The binder covered a largely hydrophobic face of proteasome assembly chaperone 4 from Trichuris, where strands presented aromatic and aliphatic side chains and the bordering loops added polar and charged groups. It was a 63-residue minibinder with two helices lying against this surface. All the structures and effects on binding described here were predicted by computer, and none was measured.

Target sequence: MNDDSGMCRTVFETCEFDEQEYHFLLNSYSESCFVWIGTSITYGDLAIALKRPNDQVCFSTKLIDKTGSPVAEALAMKLAKKMGKQVFVSCNVEMESEKVLRFINQKVFEMNLKLEQVKSNSGTV

Starting binder sequence: MSNYSKKEKKIIPPFSFFGLLLNLFSSKISEVFEKTGDLKKVKKVAKKYAKIAIKEAKKRDKQ

Computed backbone of the complex, before any changes:
């Protein structure tokens, strides 16, 4: 249908890595970002990271912890530092090998670059 | 260079509406963080809003 003046910029990709299908959703708003990663349709973990305005110190914590995995919290921290805004990450990945985690990180940052290149006109705010 | 990967498939992740709700709460969470500097309070408020958001998102998912 039509997509009106939402301030959300969205990138959604599905990738195959090591014979497993991974889904990535990035919803970027002016003051926050939501990232969901999953291999199946479930809520999974949720973490938040907050940017401090003064000294680049970020705080992060888990809000929903179903798996015990540090992936969502770690990614939220990295993204909040990179984007300079509040980031929520929900991660539903059952296999946490180091190569899978590297793939996830690389893919999310690649997708964030696409959001920046689509840009909100100035690209500097 | 515009077409680097067109394997996108239509799938609706369960968190599309959930993410919207989290964004709606994000300014209040940031406000608590900036006004109080109290990380325990920020965590408590953020967990409260996350529970509200997931409950509402689950209701939407069942429609």
């Amino acid at each position: 249908m039509n997509d009106d003046s939402g301030m959300c910029r969205t990138v959604f990709e599905t990738c195959e890595f090591d014979e497993q299908e991974y889904h990535f959703l990035l919803n970027s708003y002016s003051e926050s970002c939501f990232v969901w990663i999953g291999t199946s349709i479930t809520y999974g973990d949720l973490a938040i990271a907050l940017k401090r305005p003064n000294d680049q110190v970020c705080f992060s914590t888990k809000l929903i912890d179903k798996t015990g995995s540090p992936v969502a919290e770690a990614l939220a921290m990295k993204l909040a530092k990179k984007m300079g805004k509040q980031v929520f990450v929900s991660c539903n990945v059952e296999m946490e090998s180091e190569k899978v985690l590297r793939f996830i990180n690389q893919k999310v940052f690649e997708m964030n670059l696409k959001l920046e290149q689509v840009k909100s006109n100035s690209g500097t705010v | 260079m515009s077409n680097y990967s067109k394997k996108e498939k239509k799938i609706i992740p369960p968190f599309s509406f959930f993410g919207l709700l989290l964004n709606l709460f994000s300014s209040k969470i940031s406000e608590v963080f900036e006004k109080t500097g109290d990380l325990k309070k920020v965590k408590k408020v953020a967990k409260k809003y996350a529970k509200i958001a997931i409950k509402e998102a689950k209701k939407r998912d069942k429609q």

The binder's first helix ran from target Phe12 across Trp36, Phe34 and Phe88 to Leu50 and Arg52. Its second helix passed over target Phe59, Thr61 and Leu63 and ended beside Tyr43. Each variant was made from the working design, the best so far, and compared with it. All edits were in the binder.

E8Q, in the first helix, was predicted to be harmless, with no appreciable change. Neither the glutamate nor the glutamine held a steady contact with the target, so the charge removed had no evident partner. Binder Pro14 lost touch with target Trp36, at no apparent cost. The starting binder remained the working design.

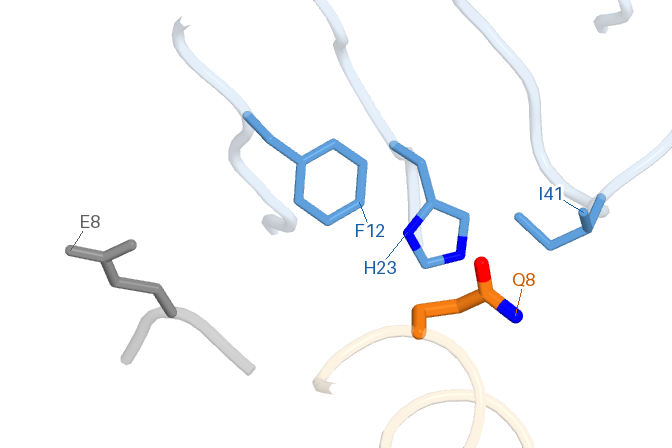
E8Q near target Phe12, His23 and Ile41, with the old binder laid onto the new pose; in the close-ups, old side chains are gray, new ones orange and target residues blue. Each close-up shows one of several predicted models, with close polar atoms joined by dashes; the text counts only contacts that most of the models share.

F33Y and L39D together were predicted to be helpful. Binder Phe33, in the first helix, had rested against target Leu50 and Arg52, and the tyrosine also reached Pro53 and Phe59. In the second helix, Asp39 kept the leucine's contact with target Phe59 and added a salt bridge to Arg52. A polar ring and a carboxylate seemed well suited to a site that mixed hydrophobic surface with positive charge, although their shares of the gain could not be separated here. Both were carried forward.

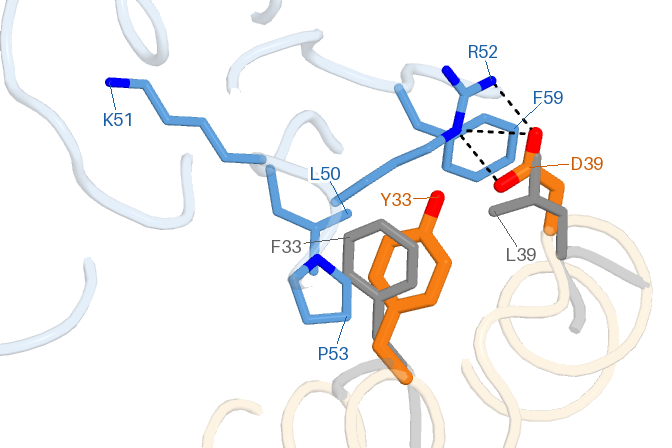
F33Y and L39D beside target Leu50, Lys51, Arg52, Pro53 and Phe59.

The combination of F15W, L20R, N23S and D39F was predicted to be harmful. Binder Phe39 lay against target Arg52 but could form no salt bridge, and the shorter Ser23 lost the asparagine's hydrogen bond to target Ser32. Binder Trp15 gave up target Ile41, while Arg20 exchanged the leucine's packing against target Tyr29 for a backbone hydrogen bond. New contacts near the binder's amino terminus apparently did not compensate.

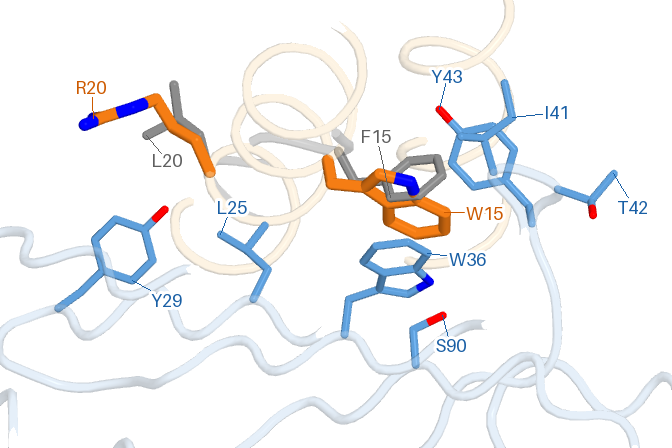
F15W and L20R among target Leu25, Tyr29, Trp36, Ile41, Thr42 and Tyr43.

For S16H, N23H, D39M and K43Y, the predicted effect was harmful. Binder His16, like the serine, only grazed the target. His23 preserved the contacts with target Tyr29 and Ser32, and the binder's new Tyr43 still met target Thr61. The clearest chemical loss was the salt bridge to target Arg52, which methionine could not make, though binder residues 13 to 15 also shed contacts.

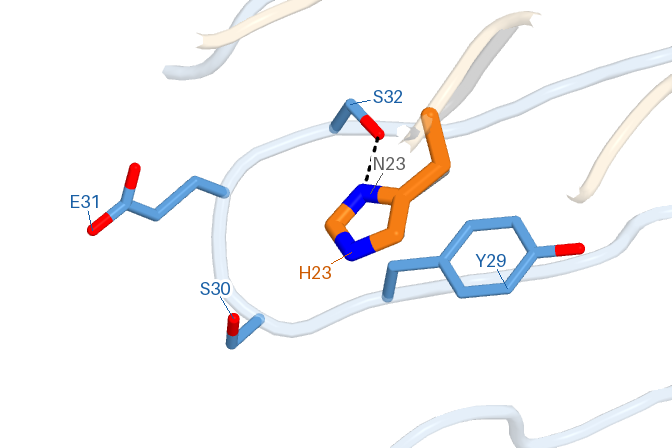
N23H beside target Tyr29, Ser30, Glu31 and Ser32.

F15W, S16E, K43P and D61E were predicted to be very harmful as a group. Binder Trp15 traded target Ile41 for Leu25, Glu16 remained peripheral, and Glu61 kept the hydrogen bond to target Tyr43. Binder Pro43 even added target Phe59, so the contacts explained little. Proline lacks the amide hydrogen needed within a helix and may have strained the second one.

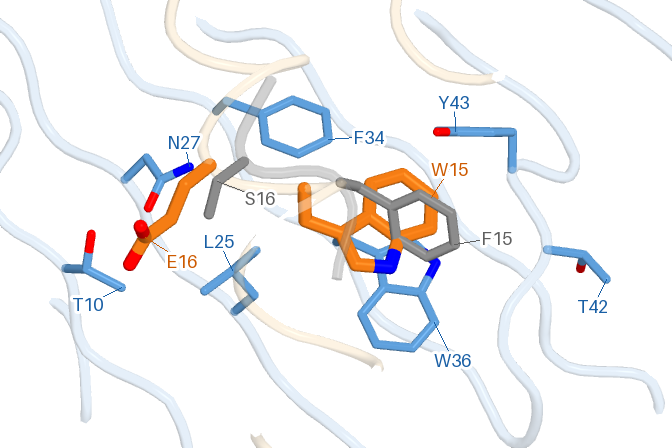
F15W and S16E near target Leu25, Asn27, Phe34, Trp36 and Tyr43.

E8Q, F15K, F18W and S30A, all in the first helix, were predicted to be jointly helpful. Binder Phe18 had touched target Phe34 and Tyr43, and the larger tryptophan also covered Trp36, Leu46 and Ser90. Binder Lys15 let go of target Phe34 but still lay along Trp36, Ile41, Thr42 and Tyr43, as its long aliphatic stem allowed. Binder Ala30 surrendered a hydrogen bond to target Gln86, and Gln8 merely brushed target Thr14. Fuller coverage of the aromatic patch was a plausible source of the gain, but no variant isolated it. All four edits entered the working design.

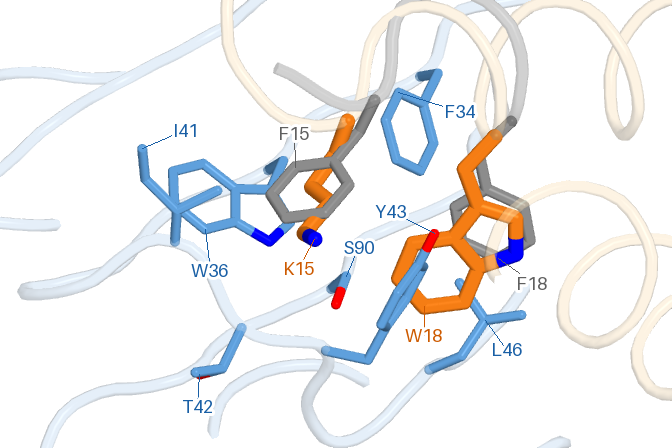
F15K and F18W against target Phe34, Trp36, Ile41, Tyr43, Leu46 and Ser90.

On its own, D39H was predicted to be harmful. The histidine kept the contact with target Phe59 but lost the salt bridge to Arg52, and binder Tyr33 slipped away from target Pro53. This single edit suggested that negative charge mattered at position 39, beyond simply filling the space.

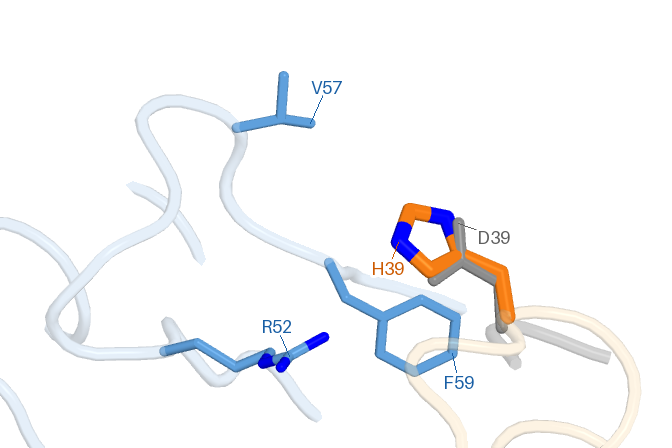
D39H beside target Arg52, Val57 and Phe59.

Pairing Y33M with D39T was predicted to be strongly harmful. In the working design, binder Tyr33 now hydrogen-bonded to target Arg52 and touched Leu50 through Pro53 as well as Phe59. Methionine lost that bond along with Lys51 and Pro53, and threonine lost the salt bridge. The binder shifted on the target, perhaps because both polar links to the arginine were gone.

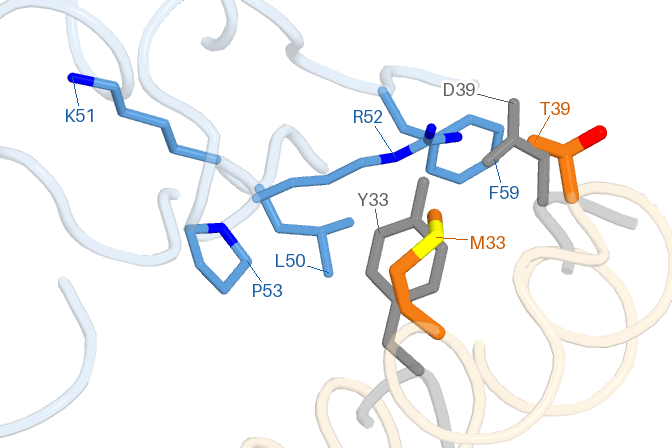
Y33M and D39T around target Leu50, Lys51, Arg52, Pro53 and Phe59.

The reversal Y33F was predicted to be highly harmful. Removing just the hydroxyl cost the hydrogen bond to target Arg52 and the contacts with Lys51 and Pro53. Binder Asp39, though unedited, also lost its salt bridge. The tyrosine therefore appeared to help hold the arginine where the aspartate could pair with it.

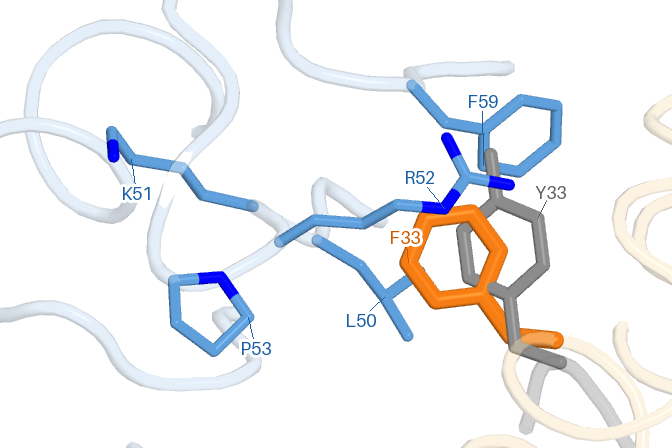
Y33F facing target Leu50, Lys51, Arg52, Pro53 and Phe59.

S26K was predicted to be severely harmful. Binder Ser26, in the first helix, had sat close enough to target Gln86 for a backbone hydrogen bond. With lysine there, the binder could not be placed reliably, so the new contacts were unknown. A long, charged side chain may not have fitted where the helix approached the strands so closely.

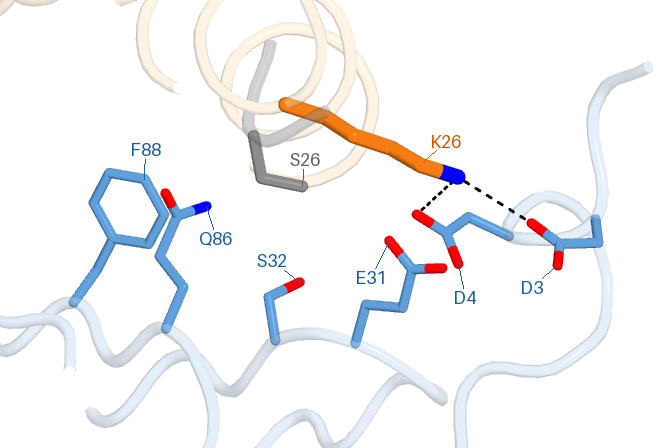
S26K near target Glu31, Ser32, Gln86 and Phe88.

A variant carrying P13M, L22D, K47R and K58L was predicted to be very harmful, and its position on the target was uncertain. Binder Pro13 had touched target Phe12, while binder Lys47 and Lys58 had met target Leu63 and Tyr43, respectively. Binder Leu22 had nestled among target Phe34, Leu46 and Phe88. Burying a carboxylate there would be costly, which made L22D a likely but unproven cause.

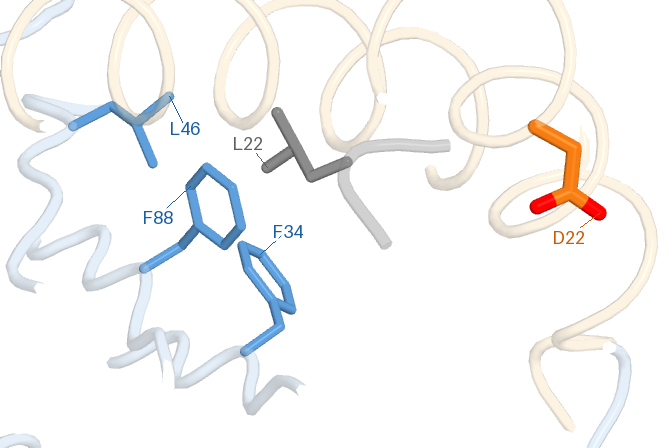
L22D among target Phe34, Leu46 and Phe88, with the variant laid onto the earlier design's pose.

S16D with V42A was predicted to be harmful by a wide margin, leaving no dependable model of the complex. Binder Ser16 had only skimmed target Leu25 and Asn27, and binder Val42 had been just as marginal against target Leu50 and Phe59. Such light contacts did not account for the result.

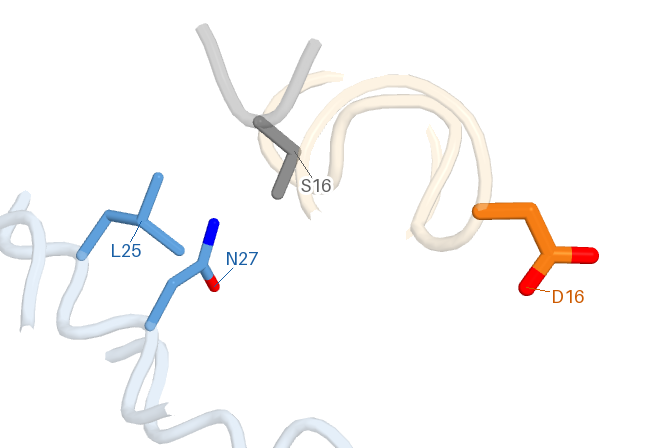
S16D near target Leu25 and Asn27, with the variant laid onto the earlier design's pose.

The single edit K47V, in the second helix, was predicted to be very harmful. Lysine and valine both lay against target Leu63, so the contacts offered no explanation. Valine branches next to the backbone and is less comfortable in helices, which may have contributed.

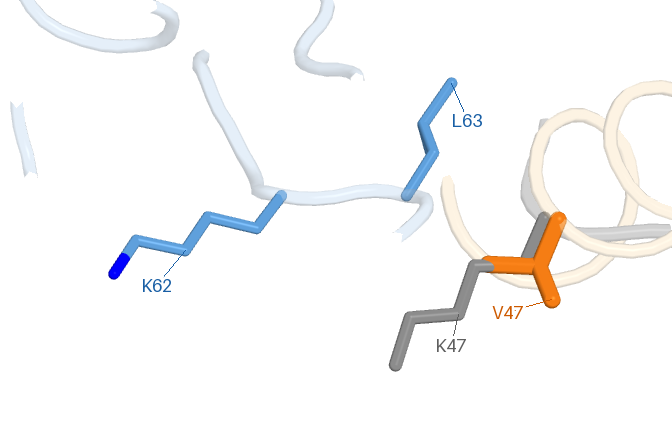
K47V beside target Lys62 and Leu63.

Together, Q8T and I29Y were predicted to be strongly harmful, and the binding arrangement became unclear. Binder Gln8 had made only a glancing contact with target Thr14, whereas binder Ile29 had fitted against target Ile48 and Phe88. A bulky ring with a hydroxyl may have crowded that hydrophobic spot, although the threonine could not be ruled out.

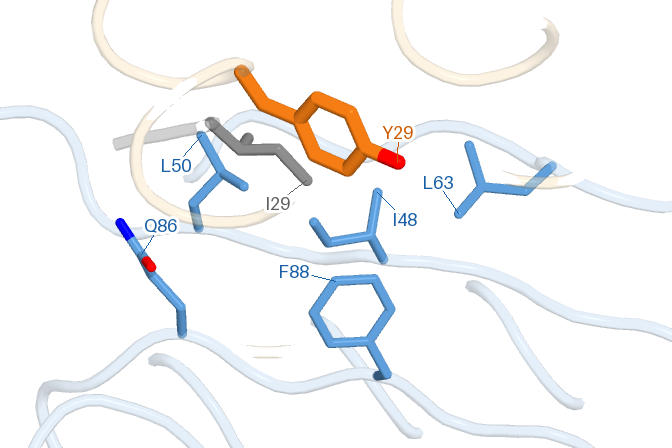
I29Y among target Ile48, Leu50, Leu63, Gln86 and Phe88.

The prediction for N23R, Y33D, K47E and A57L was severely harmful. Binder Asp33 formed a salt bridge with target Arg52 but abandoned the tyrosine's other partners. Binder Arg23 lost the hydrogen bond to target Ser32, Leu57 lost a backbone hydrogen bond to target Tyr43, and Glu47 stayed on target Leu63. The binder moved, and its Lys15 left target Trp36 and Tyr43. A new ion pair was apparently too little to offset these losses.

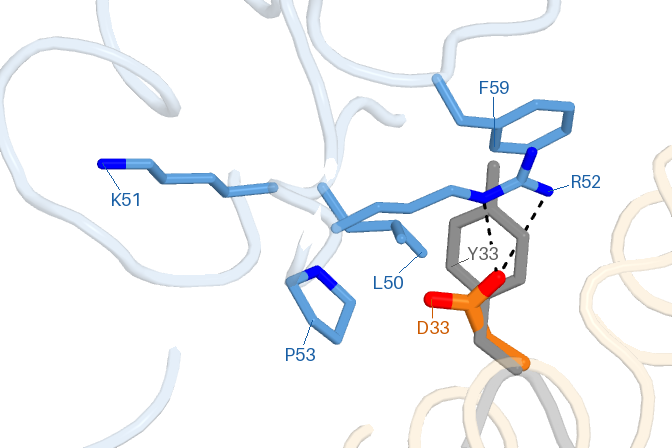
Y33D opposite target Leu50, Lys51, Arg52, Pro53 and Phe59.

G19F and D39F were predicted to be highly harmful in combination, and no trustworthy placement emerged. Phenylalanine at position 39 removed the charge that had paired with target Arg52. Binder Gly19 had lightly touched target Tyr29 and Phe34, and a ring in place of its hydrogen may have pushed the first helix away.

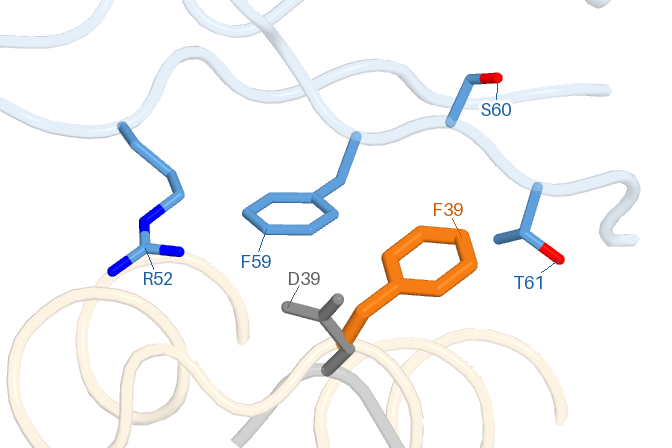
D39F near target Arg52, Phe59, Ser60 and Thr61.

Q8L, W18E, S26Q and S27D were collectively predicted to be very harmful, with the complex left poorly defined. Binder Gln8 and Ser27 had contributed little direct contact. W18E, however, replaced the indole covering target Phe34, Trp36, Tyr43 and Leu46 with a charge, and S26Q added bulk beside target Gln86. Either could have disrupted the fit.

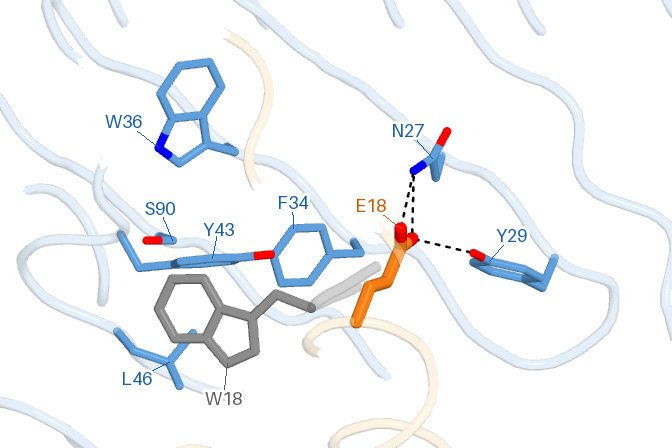
W18E among target Phe34, Trp36, Tyr43, Leu46 and Ser90.

Combining I29L with D61H was predicted to be strongly harmful, and the binder's location was again in doubt. Leucine kept the greasy character of binder Ile29 but changed the shape offered to target Ile48 and Phe88. Histidine replaced the binder aspartate that had hydrogen-bonded to target Tyr43. The two effects could not be separated.

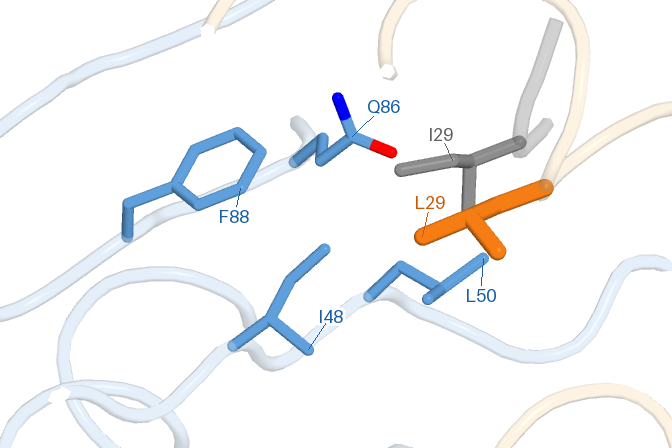
I29L against target Ile48, Leu50, Gln86 and Phe88.

P14Q was predicted to be helpful. Binder Pro14 had touched target Phe12, Trp36 and Ile41, and glutamine kept only Ile41, while binder Lys15 left target Tyr43. However, binder Gln8 and Ile11 now reached target Phe12, and Gln8 hydrogen-bonded to target Thr14. The benefit therefore seemed indirect: removing a proline may have let the start of the first helix settle against the strands. The edit was kept.

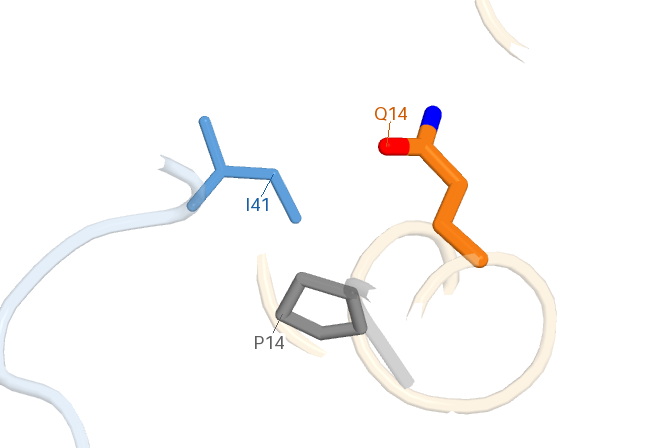
P14Q beside target Ile41, with the old binder laid onto the new pose.

That variant was the best design overall. It carried E8Q, P14Q, F15K, F18W, S30A, F33Y and L39D, had a confidently modelled interface, and was predicted to be far better than the starting binder.

Final binder sequence: MSNYSKKQKKIIPQKSFWGLLLNLFSSKIAEVYEKTGDDKKVKKVAKKYAKIAIKEAKKRDKQ

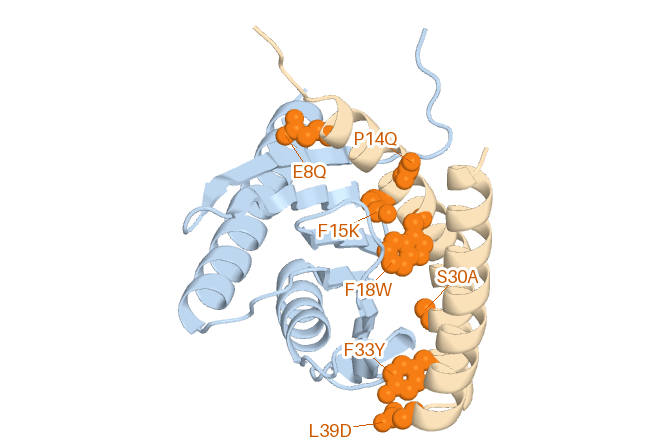
The final complex, with the target pale blue, the binder pale orange and the side chains that differ from the start shown as orange spheres.

The predictions favored a hydrophobic center with well-placed polar partners at its edges. The best-supported preference was at target Arg52, which called for tyrosine at binder position 33, offering both a ring and a hydroxyl, and aspartate at 39, offering negative charge. Single edits at each position were predicted to be harmful. On less direct evidence, the center suited tryptophan at binder position 18 over target Phe34, Trp36 and Tyr43, leucine at 22 among Phe34, Leu46 and Phe88, and isoleucine at 29 against Ile48 and Phe88.

Around that center, the favored binder kept a small serine at 26 beside target Gln86, a lysine at 47 along target Leu63, and a glutamine rather than proline at 14, with its Gln8 and Ile11 resting on target Phe12. It also retained hydrogen bonds from binder Asn23 to target Ser32 and from binder Asp61 to target Tyr43, though neither was tested alone. The predictions argued against breaking the polar links to Arg52, placing lysine at 26 or placing valine at 47. More tentatively, since these edits came in groups, they disfavored acidic side chains at 18 or 22, bulky rings at 19 or 29, and proline within the second helix.